Q: The target is a Rieske (2Fe-2S) iron-sulphur domain protein from Actinomycetota, and the sequence may be only one domain of it: MPLCRVGELAPGEMRRVVREDGPPLAVYNVDGVFHATDDTCTHARASLTEGDLDGCEVVCPVHMGAFDVRSGEPLCFPVTRALRTYEVAVEDGVVWALDSAPARS
The starting binder is a nanobody of 121 residues, numbered straight along the chain: EVQLVESGGGTVQPGGSLRLSCEVSGTTSTIPTTGWDRQAPGKQRELVATIRRSGRKYYADSVKGRFAISRDKDKNTVYLEMNNLKPEDTAVYYCDVFTYDPALGEGSRSWGQGTQVTVSS

Predicted starting complex, target first:
């Protein structure tokens, strides 16, 4: 699914992407490299894109939990469970999430 | 096995300063995310400050501008410098480390026995 155009999201910026068939996604530009995760914090129902992006670390606005956006790894309490990440492809100036697979078990 | 050794607690007058230390051992070459929580009598434990593996620092609003967290990579030690201490800072302070186990898909926290900080006039 399309997330954004390359020029719409500068390095250090992130954006929420609403979709019809699931929870919203987040897209991040980390030094010119795009990453994608779920937008909902795994600790609380908070939007990560309303928090802060600092390098590759997104900080939840509610409880200061943080994740590495590249791997989904939780970096500190209160978050303990990883974010789901999505493979990203850039084609013709559009950033795509390659996300058709269901959550794995 | 991660082990934590805390020091630096004590009793101090309002406006005073203390420096807490947490020596972290039993880790690999990378110091994990390390921080300080506190718990006052009858209250829930709250986050005070944390320093990420990257060196990025975060503070609770109640301590911003007064407390400083830092790390000495050569000594595997994390410090909390507490300045302009107030009676409401009275609590047991716990050093903690956060580690993530990708095989379990879950992070965990280890912490020490805590050190008492008392601010009284």
């Amino acid at each position: 699914m399309p997330l954004c155009r390359v020029g719409e999201l500068a390095p250090g910026e992130m954006r929420r992407v609403v979709r019809e068939d699931g929870p919203p996604l987040a897209v991040y530009n980390v030094d010119g490299v795009f990453h994608a995760t779920d937008d909902t914090c795994t600790h609380a129902r908070a939007s990560l894109t309303e928090g802060d992006l600092d390098g590759c670390e997104v900080v939840c606005p509610v409880h200061m939990g943080a994740f590495d956006v590249r791997s989904g790894e939780p970096l500190c309490f209160p978050v303990t469970r990883a974010l789901r990440t999505y493979e990203v492809a850039v084609e013709d100036g559009v950033v795509w999430a390659l996300d058709s697979a269901p959550a794995r078990s | 096995e991660v082990q934590l050794v805390e020091s630096g607690g004590g009793t101090v007058q309002p406006g005073g300063s203390l420096r807490l230390s947490c020596e972290v051992s039993g880790t690999t070459s990378t110091i994990p995310t390390t921080g300080w929580d506190r718990q006052a009598p009858g209250k829930q434990r709250e986050l005070v400050a944390t320093i990420r593996r990257s060196g990025r620092k975060y503070y609770a609003d109640s301590v911003k501008g007064r407390f400083a967290i830092s790390r000495d990579k050569d000594k595997n030690t994390v410090y909390l410098e507490m300045n302009n201490l107030k009676p409401e800072d009275t609590a047991v302070y716990y050093c903690d480390v956060f580690t993530y186990d990708p095989a379990l898909g879950e992070g965990s926290r280890s912490w020490g026995q805590g050190t008492q900080v008392t601010v009284s006039s």
Where do the two meet?

A: On the target, the site combines strand residues D54, E57, V59, A66 and D68 with loop residues C56, R70, S71, E73 to F77 and V79 to R84. It is a mostly nonpolar patch with acidic residues around it. In the starting model, the binder's F98, in CDR3, lies against P74, L75, C76, F77 and T80. Its CDR2 arginines face acids: R52 pairs with E57, R53 with E73, and R56 with D54 and E57. Every structure here is modelled and every verdict on binding is calculated; none of it is measured at the bench.

Q: Take Y58→W/F98→V. Y58, in CDR2, only grazes the target's D54 and E57, while F98 covers the patch from P74 to F77 plus T80. Is this mutant predicted to be a weaker binder than the baseline?

A: Yes, a much weaker one, by prediction. The model can't place the mutant reliably, so its new contacts are unknown. Valine is smaller than phenylalanine and has no ring, so it probably covers less of the patch, though W58 changes too.

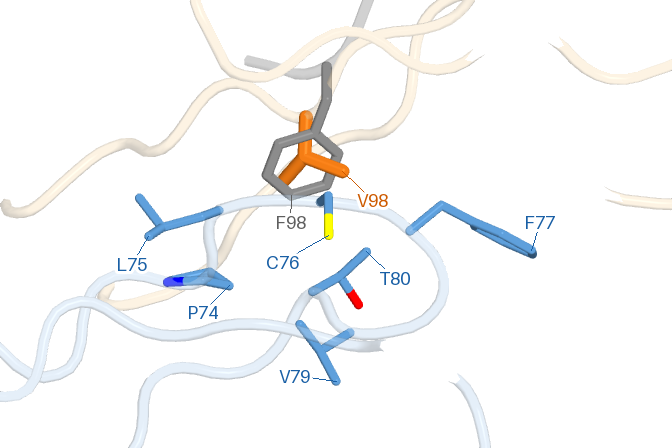
Replacement F98→V, with the old side chain gray, the new one orange and the target's P74, L75, C76, F77, V79 and T80 blue. Throughout, dashed lines are the polar contacts of just the one model drawn; some don't hold up in repeat predictions, and the text doesn't count them.

Q: The baseline is unchanged, then. Now Y58→D/F98→Y, at the same two positions with the same starting contacts. Better, worse or tie?

A: Worse, the predictions say. Again there is no trustworthy pose. Tyrosine keeps the ring but adds a polar hydroxyl, which may suit this mostly nonpolar patch poorly. D58 also puts a negative charge near the target's D54 and E57, so the blame can't be divided.

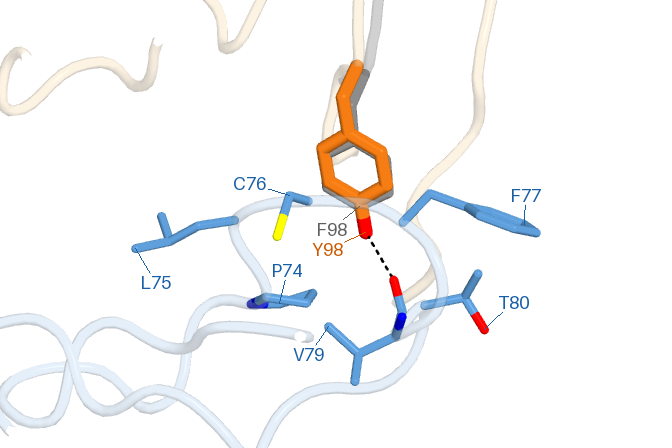
Replacement F98→Y beside the target's P74, L75, C76, F77, V79 and T80.

Q: What outcome for binding would you anticipate from Y59→V/S108→W? Y59 is in CDR2 and S108 in CDR3, and neither has a lasting contact with the target.

A: Essentially no change is expected, and the baseline stays. V59 and W108 don't make steady contacts either, which fits the flat result.

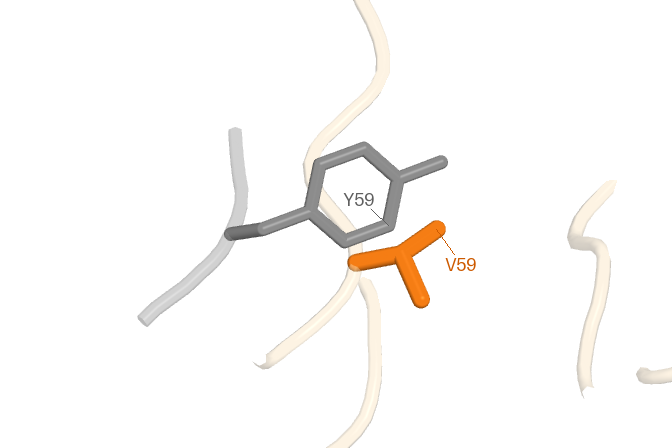
Replacement Y59→V, with no target residue close enough to be drawn.

Q: Next is R53→Y/R109→Y. R53, in CDR2, forms a salt bridge with the target's E73; R109, in CDR3, lies against F77. Would this mutant bind less well than the baseline?

A: Yes, far less well, according to the prediction. The pose is too uncertain to read. Tyrosine has no positive charge to offer E73, a likely part of the loss, but R109→Y may contribute as well.

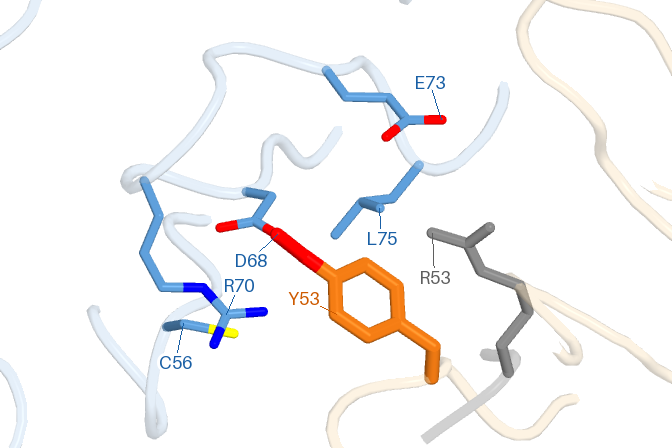
Replacement R53→Y near the target's C56, D68, R70, E73 and L75.

Q: Is R56→N/F98→L an upgrade over the baseline? R56, in CDR2, pairs with the acids D54 and E57 and rests on D54. F98 still covers its patch.

A: No, it's a steep predicted downgrade, with no dependable pose. Asparagine is neutral, so it can't replace the arginine's charge, and leucine is greasy but lacks the ring. Either could matter.

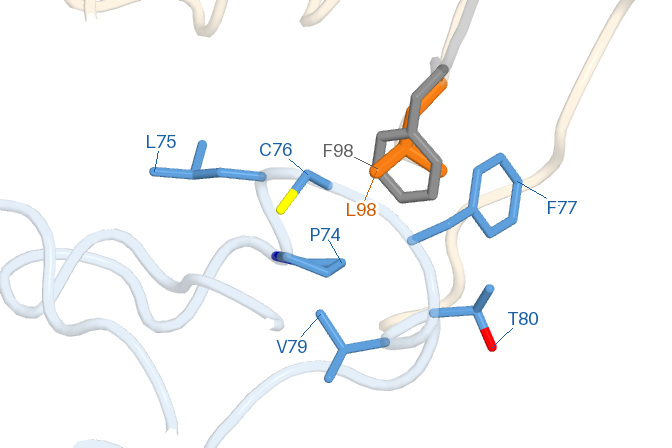
Replacement F98→L beside the target's P74, L75, C76, F77, V79 and T80.

Q: What happens to binding when the baseline takes S54→H/F98→S? S54, in CDR2, hydrogen-bonds to the target's E57, and F98 has the contacts already described.

A: Binding probably deteriorates badly. The mutant has no reliable placement. Serine is small and polar, so it likely leaves much of the nonpolar patch uncovered; the effect of H54 can't be separated out.

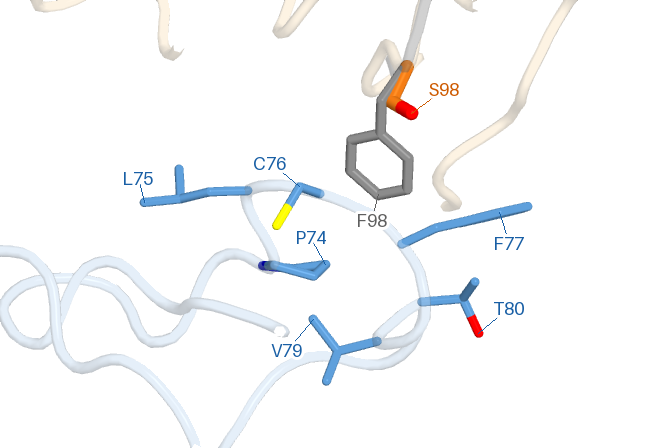
Replacement F98→S, laid onto the earlier design's pose, with the target's P74, L75, C76, F77, V79 and T80.

Q: Now F98→M/G107→Q, both in CDR3. F98 sits on its patch, and G107 shares a backbone-to-backbone hydrogen bond with the target's T80. Is the mutant expected to be weaker?

A: Yes, much weaker in the calculation, and the new pose is unclear. Methionine is nonpolar but not aromatic, and Q107 adds a side chain where glycine has none. Either change may disturb the fit.

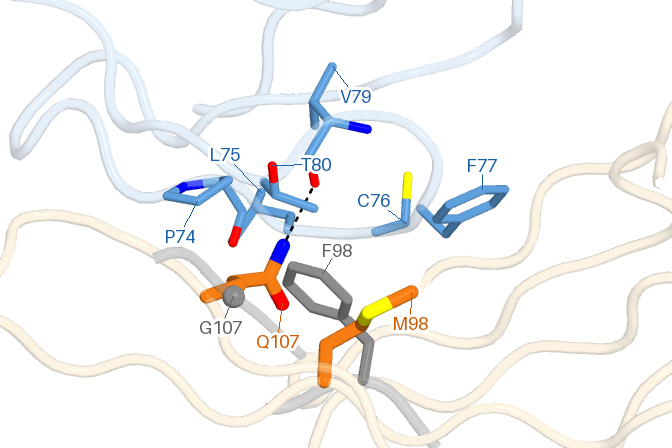
Replacements F98→M and G107→Q near the target's P74, L75, C76, F77, V79 and T80.

Q: Tag T33→S/G105→R as better, worse or tie. T33, in CDR1, hydrogen-bonds to the backbone of the target's L75. G105, in CDR3, brushes T80, R81 and A82.

A: Better, by prediction, so S33 and R105 join the baseline. S33 keeps the bond to L75's backbone. R105 gains a backbone-to-backbone hydrogen bond with A82 and rests against it. Those added contacts probably help, though the two replacements are not tested apart.

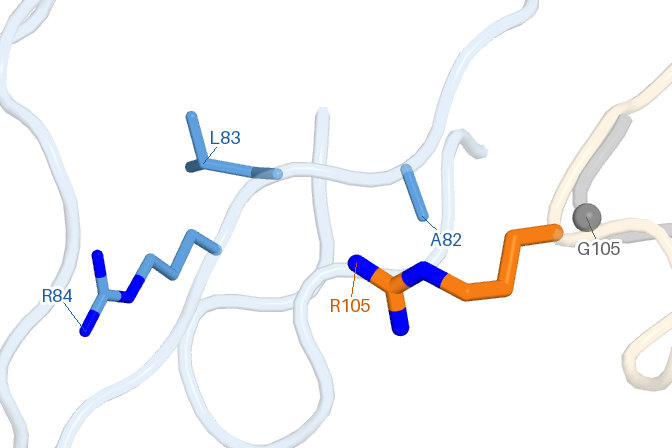
Replacement G105→R beside the target's A82, L83 and R84.

Q: With that new baseline, what would you anticipate from R53→Y/G107→A? R53 still pairs with E73, and G107 still bonds to T80 through its backbone.

A: A decline is predicted. Y53 finds no steady partner, so the salt bridge is gone. A107 keeps the backbone bond and touches T80, but F98 no longer does. The lost charge pairing is a plausible cause, not a proven one.

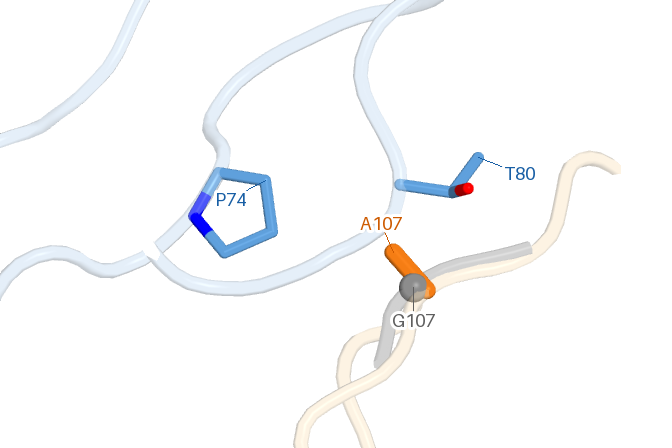
Replacement G107→A near the target's P74 and T80.

Q: Would E106→Y/G107→S bind less well than the baseline? E106, in CDR3, skims T80 and R81, and G107 has its backbone bond to T80.

A: Yes, less well, the model suggests. Y106 now lies on T80 and R81, and S107 keeps the backbone bond while also touching T80. Yet F98 loses its contact with T80. Perhaps the added bulk crowds F98, but the contacts don't settle it.

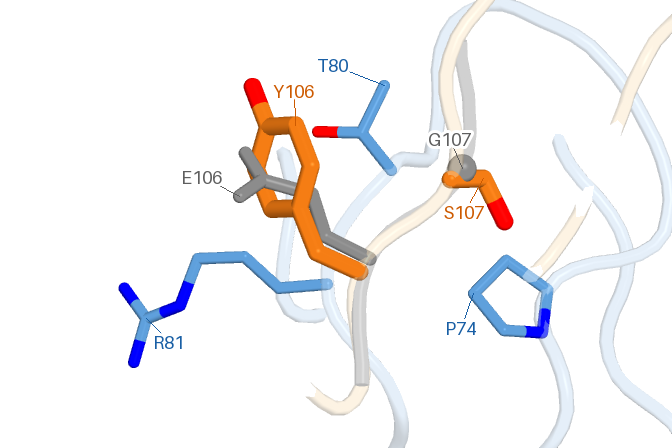
Replacements G107→S and E106→Y near the target's P74, T80 and R81.

Q: Is P32→Y/R109→M an upgrade? P32, in CDR1, lies against the target's E73 and L75, and R109 against F77.

A: No, it's a predicted downgrade, and a large one. Without a confident pose, the contacts can't explain it. Tyrosine is much bulkier than proline and may not fit, while methionine gives up R109's charge.

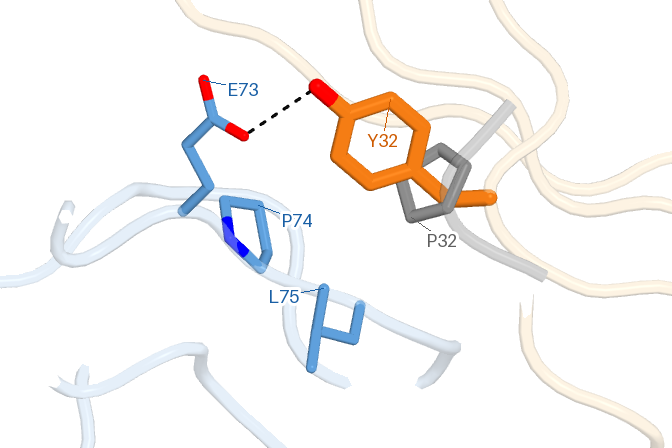
Replacement P32→Y beside the target's E73, P74 and L75.

Q: What happens to binding with Y58→K/F98→N? In the current baseline Y58 has no lasting contact, and F98 holds the P74 to F77 stretch and T80.

A: Binding probably drops sharply. The mutant's pose can't be trusted. Asparagine is small and polar, a likely mismatch for the nonpolar patch, though K58 goes untested on its own.

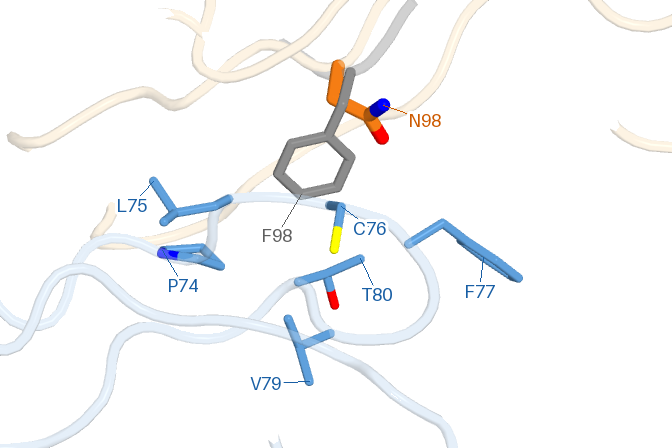
Replacement F98→N beside the target's P74, L75, C76, F77, V79 and T80.

Q: And F98→M/R109→K? F98 has the same broad contacts, and R109 rests on F77. Does the prediction make this a weaker binder?

A: Yes, weaker. This time the pose is readable: M98 still touches P74, C76 and F77 but loses L75 and T80, while K109 stays on F77. The narrower coverage by residue 98 is the likelier reason.

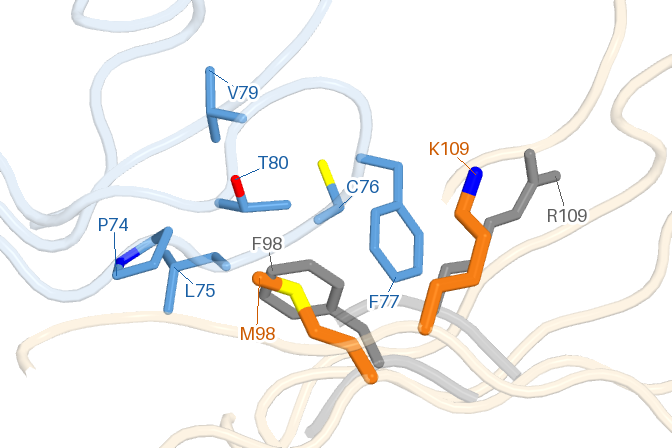
Replacements F98→M and R109→K near the target's P74, L75, C76, F77, V79 and T80.

Q: Better, worse or tie for R56→Y/G107→Y? In this baseline R56 pairs with D54 and rests on it, and G107 keeps its backbone bond to T80.

A: Worse, and by a wide margin in the predictions. No clear pose emerges. Tyrosine can't supply the positive charge that D54 meets in R56, and a large side chain at 107 may not fit. The two effects remain tangled.

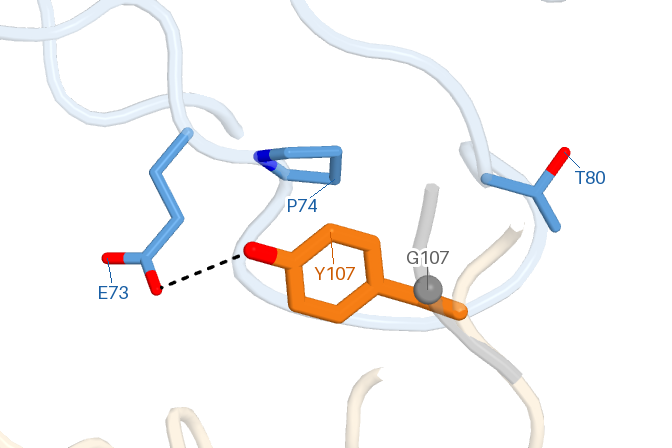
Replacement G107→Y near the target's E73, P74 and T80.

Q: What do you anticipate from P32→N/S54→Y? P32 touches E73 and L75, and S54 hydrogen-bonds to E57.

A: An improvement is expected, so N32 and Y54 enter the baseline. N32's side chain hydrogen-bonds to the backbone of P74, and N32 still touches L75. Y54 lies on C56, E57 and L75 and hydrogen-bonds to D68 and R70. R52 also gains contact with A66. Tyrosine's larger, partly polar side chain plausibly suits this mixed surface, but N32 may share the credit.

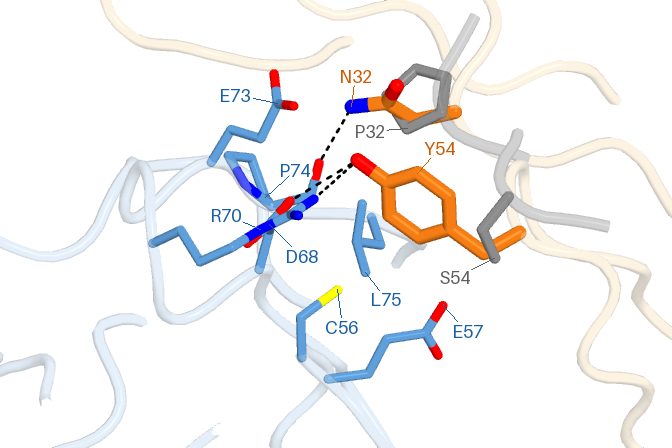
Replacements S54→Y and P32→N near the target's C56, E57, D68, R70, E73, P74 and L75.

Q: From there, would N32→I/R53→N bind less well? N32 has its bond to P74's backbone and its contact with L75; R53 has its salt bridge with E73.

A: Yes, far less well, by prediction. I32 keeps only L75, and N53 has no steady contact. Y54 and Y58 each gain a hydrogen bond to E57, but Y54 loses D68 and R70, and R52 loses A66. Isoleucine can't hydrogen-bond through its side chain and asparagine carries no charge, so both losses may count.

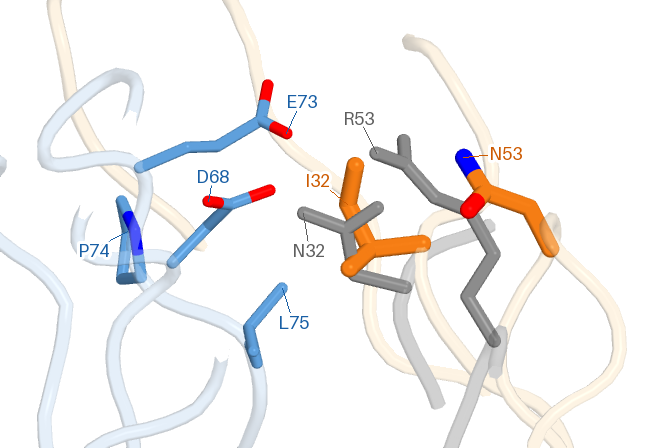
Replacements N32→I and R53→N near the target's D68, E73, P74 and L75.

Q: Is S33→R/F98→L an upgrade? S33 hydrogen-bonds to L75's backbone and touches C76, while F98 covers its usual patch.

A: No, the calculation gives a severe downgrade, without a dependable pose. Arginine is far larger than serine and may not fit at 33, and leucine again lacks the aromatic ring. Neither is isolated.

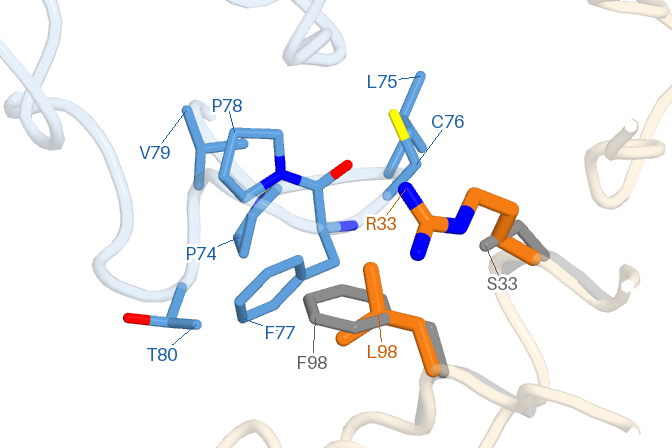
Replacements F98→L and S33→R, laid onto the earlier design's pose, with the target's P74, L75, C76, F77, P78, V79 and T80.

Q: What happens to binding with R53→K/R109→K? R53 pairs with E73, and R109 rests on F77.

A: Binding probably improves, and both lysines are carried forward. K53 keeps the salt bridge with E73, and K109 stays on F77. Keeping the positive charge explains why little is lost, but the listed contacts don't show where the gain comes from.

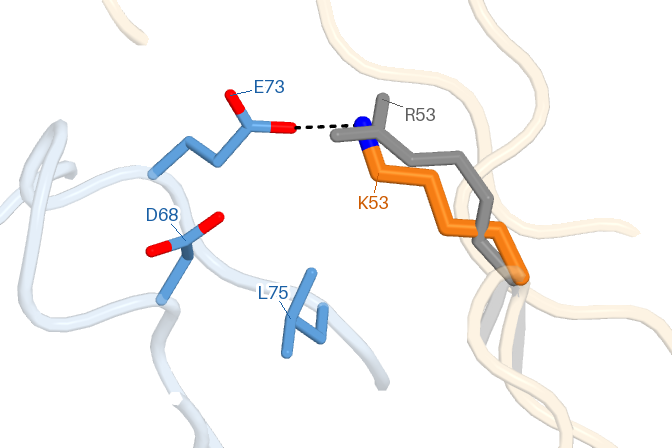
Replacement R53→K near the target's D68, E73 and L75.

Q: Which design is the overall best, then?

A: It is this last baseline, carrying T33→S, G105→R, P32→N, S54→Y, R53→K and R109→K. It is predicted to bind far better than the start, with a confident modelled interface: EVQLVESGGGTVQPGGSLRLSCEVSGTTSTINSTGWDRQAPGKQRELVATIRKYGRKYYADSVKGRFAISRDKDKNTVYLEMNNLKPEDTAVYYCDVFTYDPALREGSKSWGQGTQVTVSS

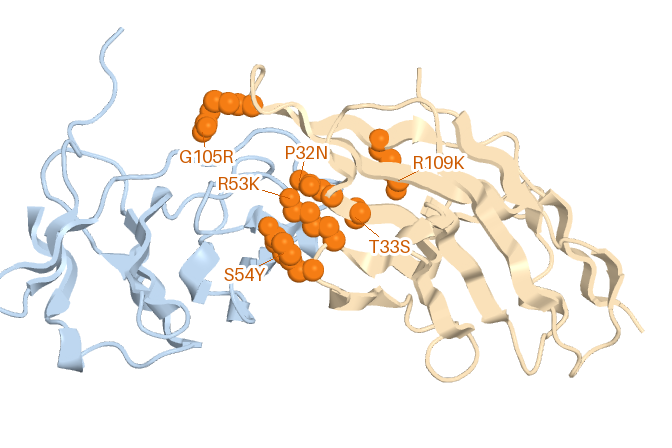
The whole final complex, with the target pale blue, the binder pale orange and the side chains that differ from the start shown as orange spheres.

Q: So what does this target want from a binder?

A: The predictions favor a phenylalanine at 98, over P74, L75, C76, F77 and T80. Valine, leucine, methionine, tyrosine, serine and asparagine all accompany losses there, though always alongside a second replacement.

Around that centre, they favor positive charge facing the acids. At 53, lysine or arginine pairs with E73, while mutants with tyrosine or asparagine fall behind. R56 meets D54, and both mutants that neutralize it do badly, again in company. R52, never varied, pairs with E57. At 109, lysine and arginine both rest on F77; tyrosine and methionine appear only in losing pairs.

At the edges, polar side chains that also make contact look useful: asparagine at 32, a small serine at 33 and tyrosine at 54, which reaches D68 and R70. R105 adds contacts with A82 and L83. Glycine looks safest at 107, where alanine, serine, glutamine and tyrosine all come with losses, even when the backbone bond to T80 survives.

What to avoid, then, is shrinking or adding polarity at 98, removing positive charge opposite E73 or D54, and adding bulk at 107. Because the replacements come in pairs, these are well-supported leanings, not isolated effects.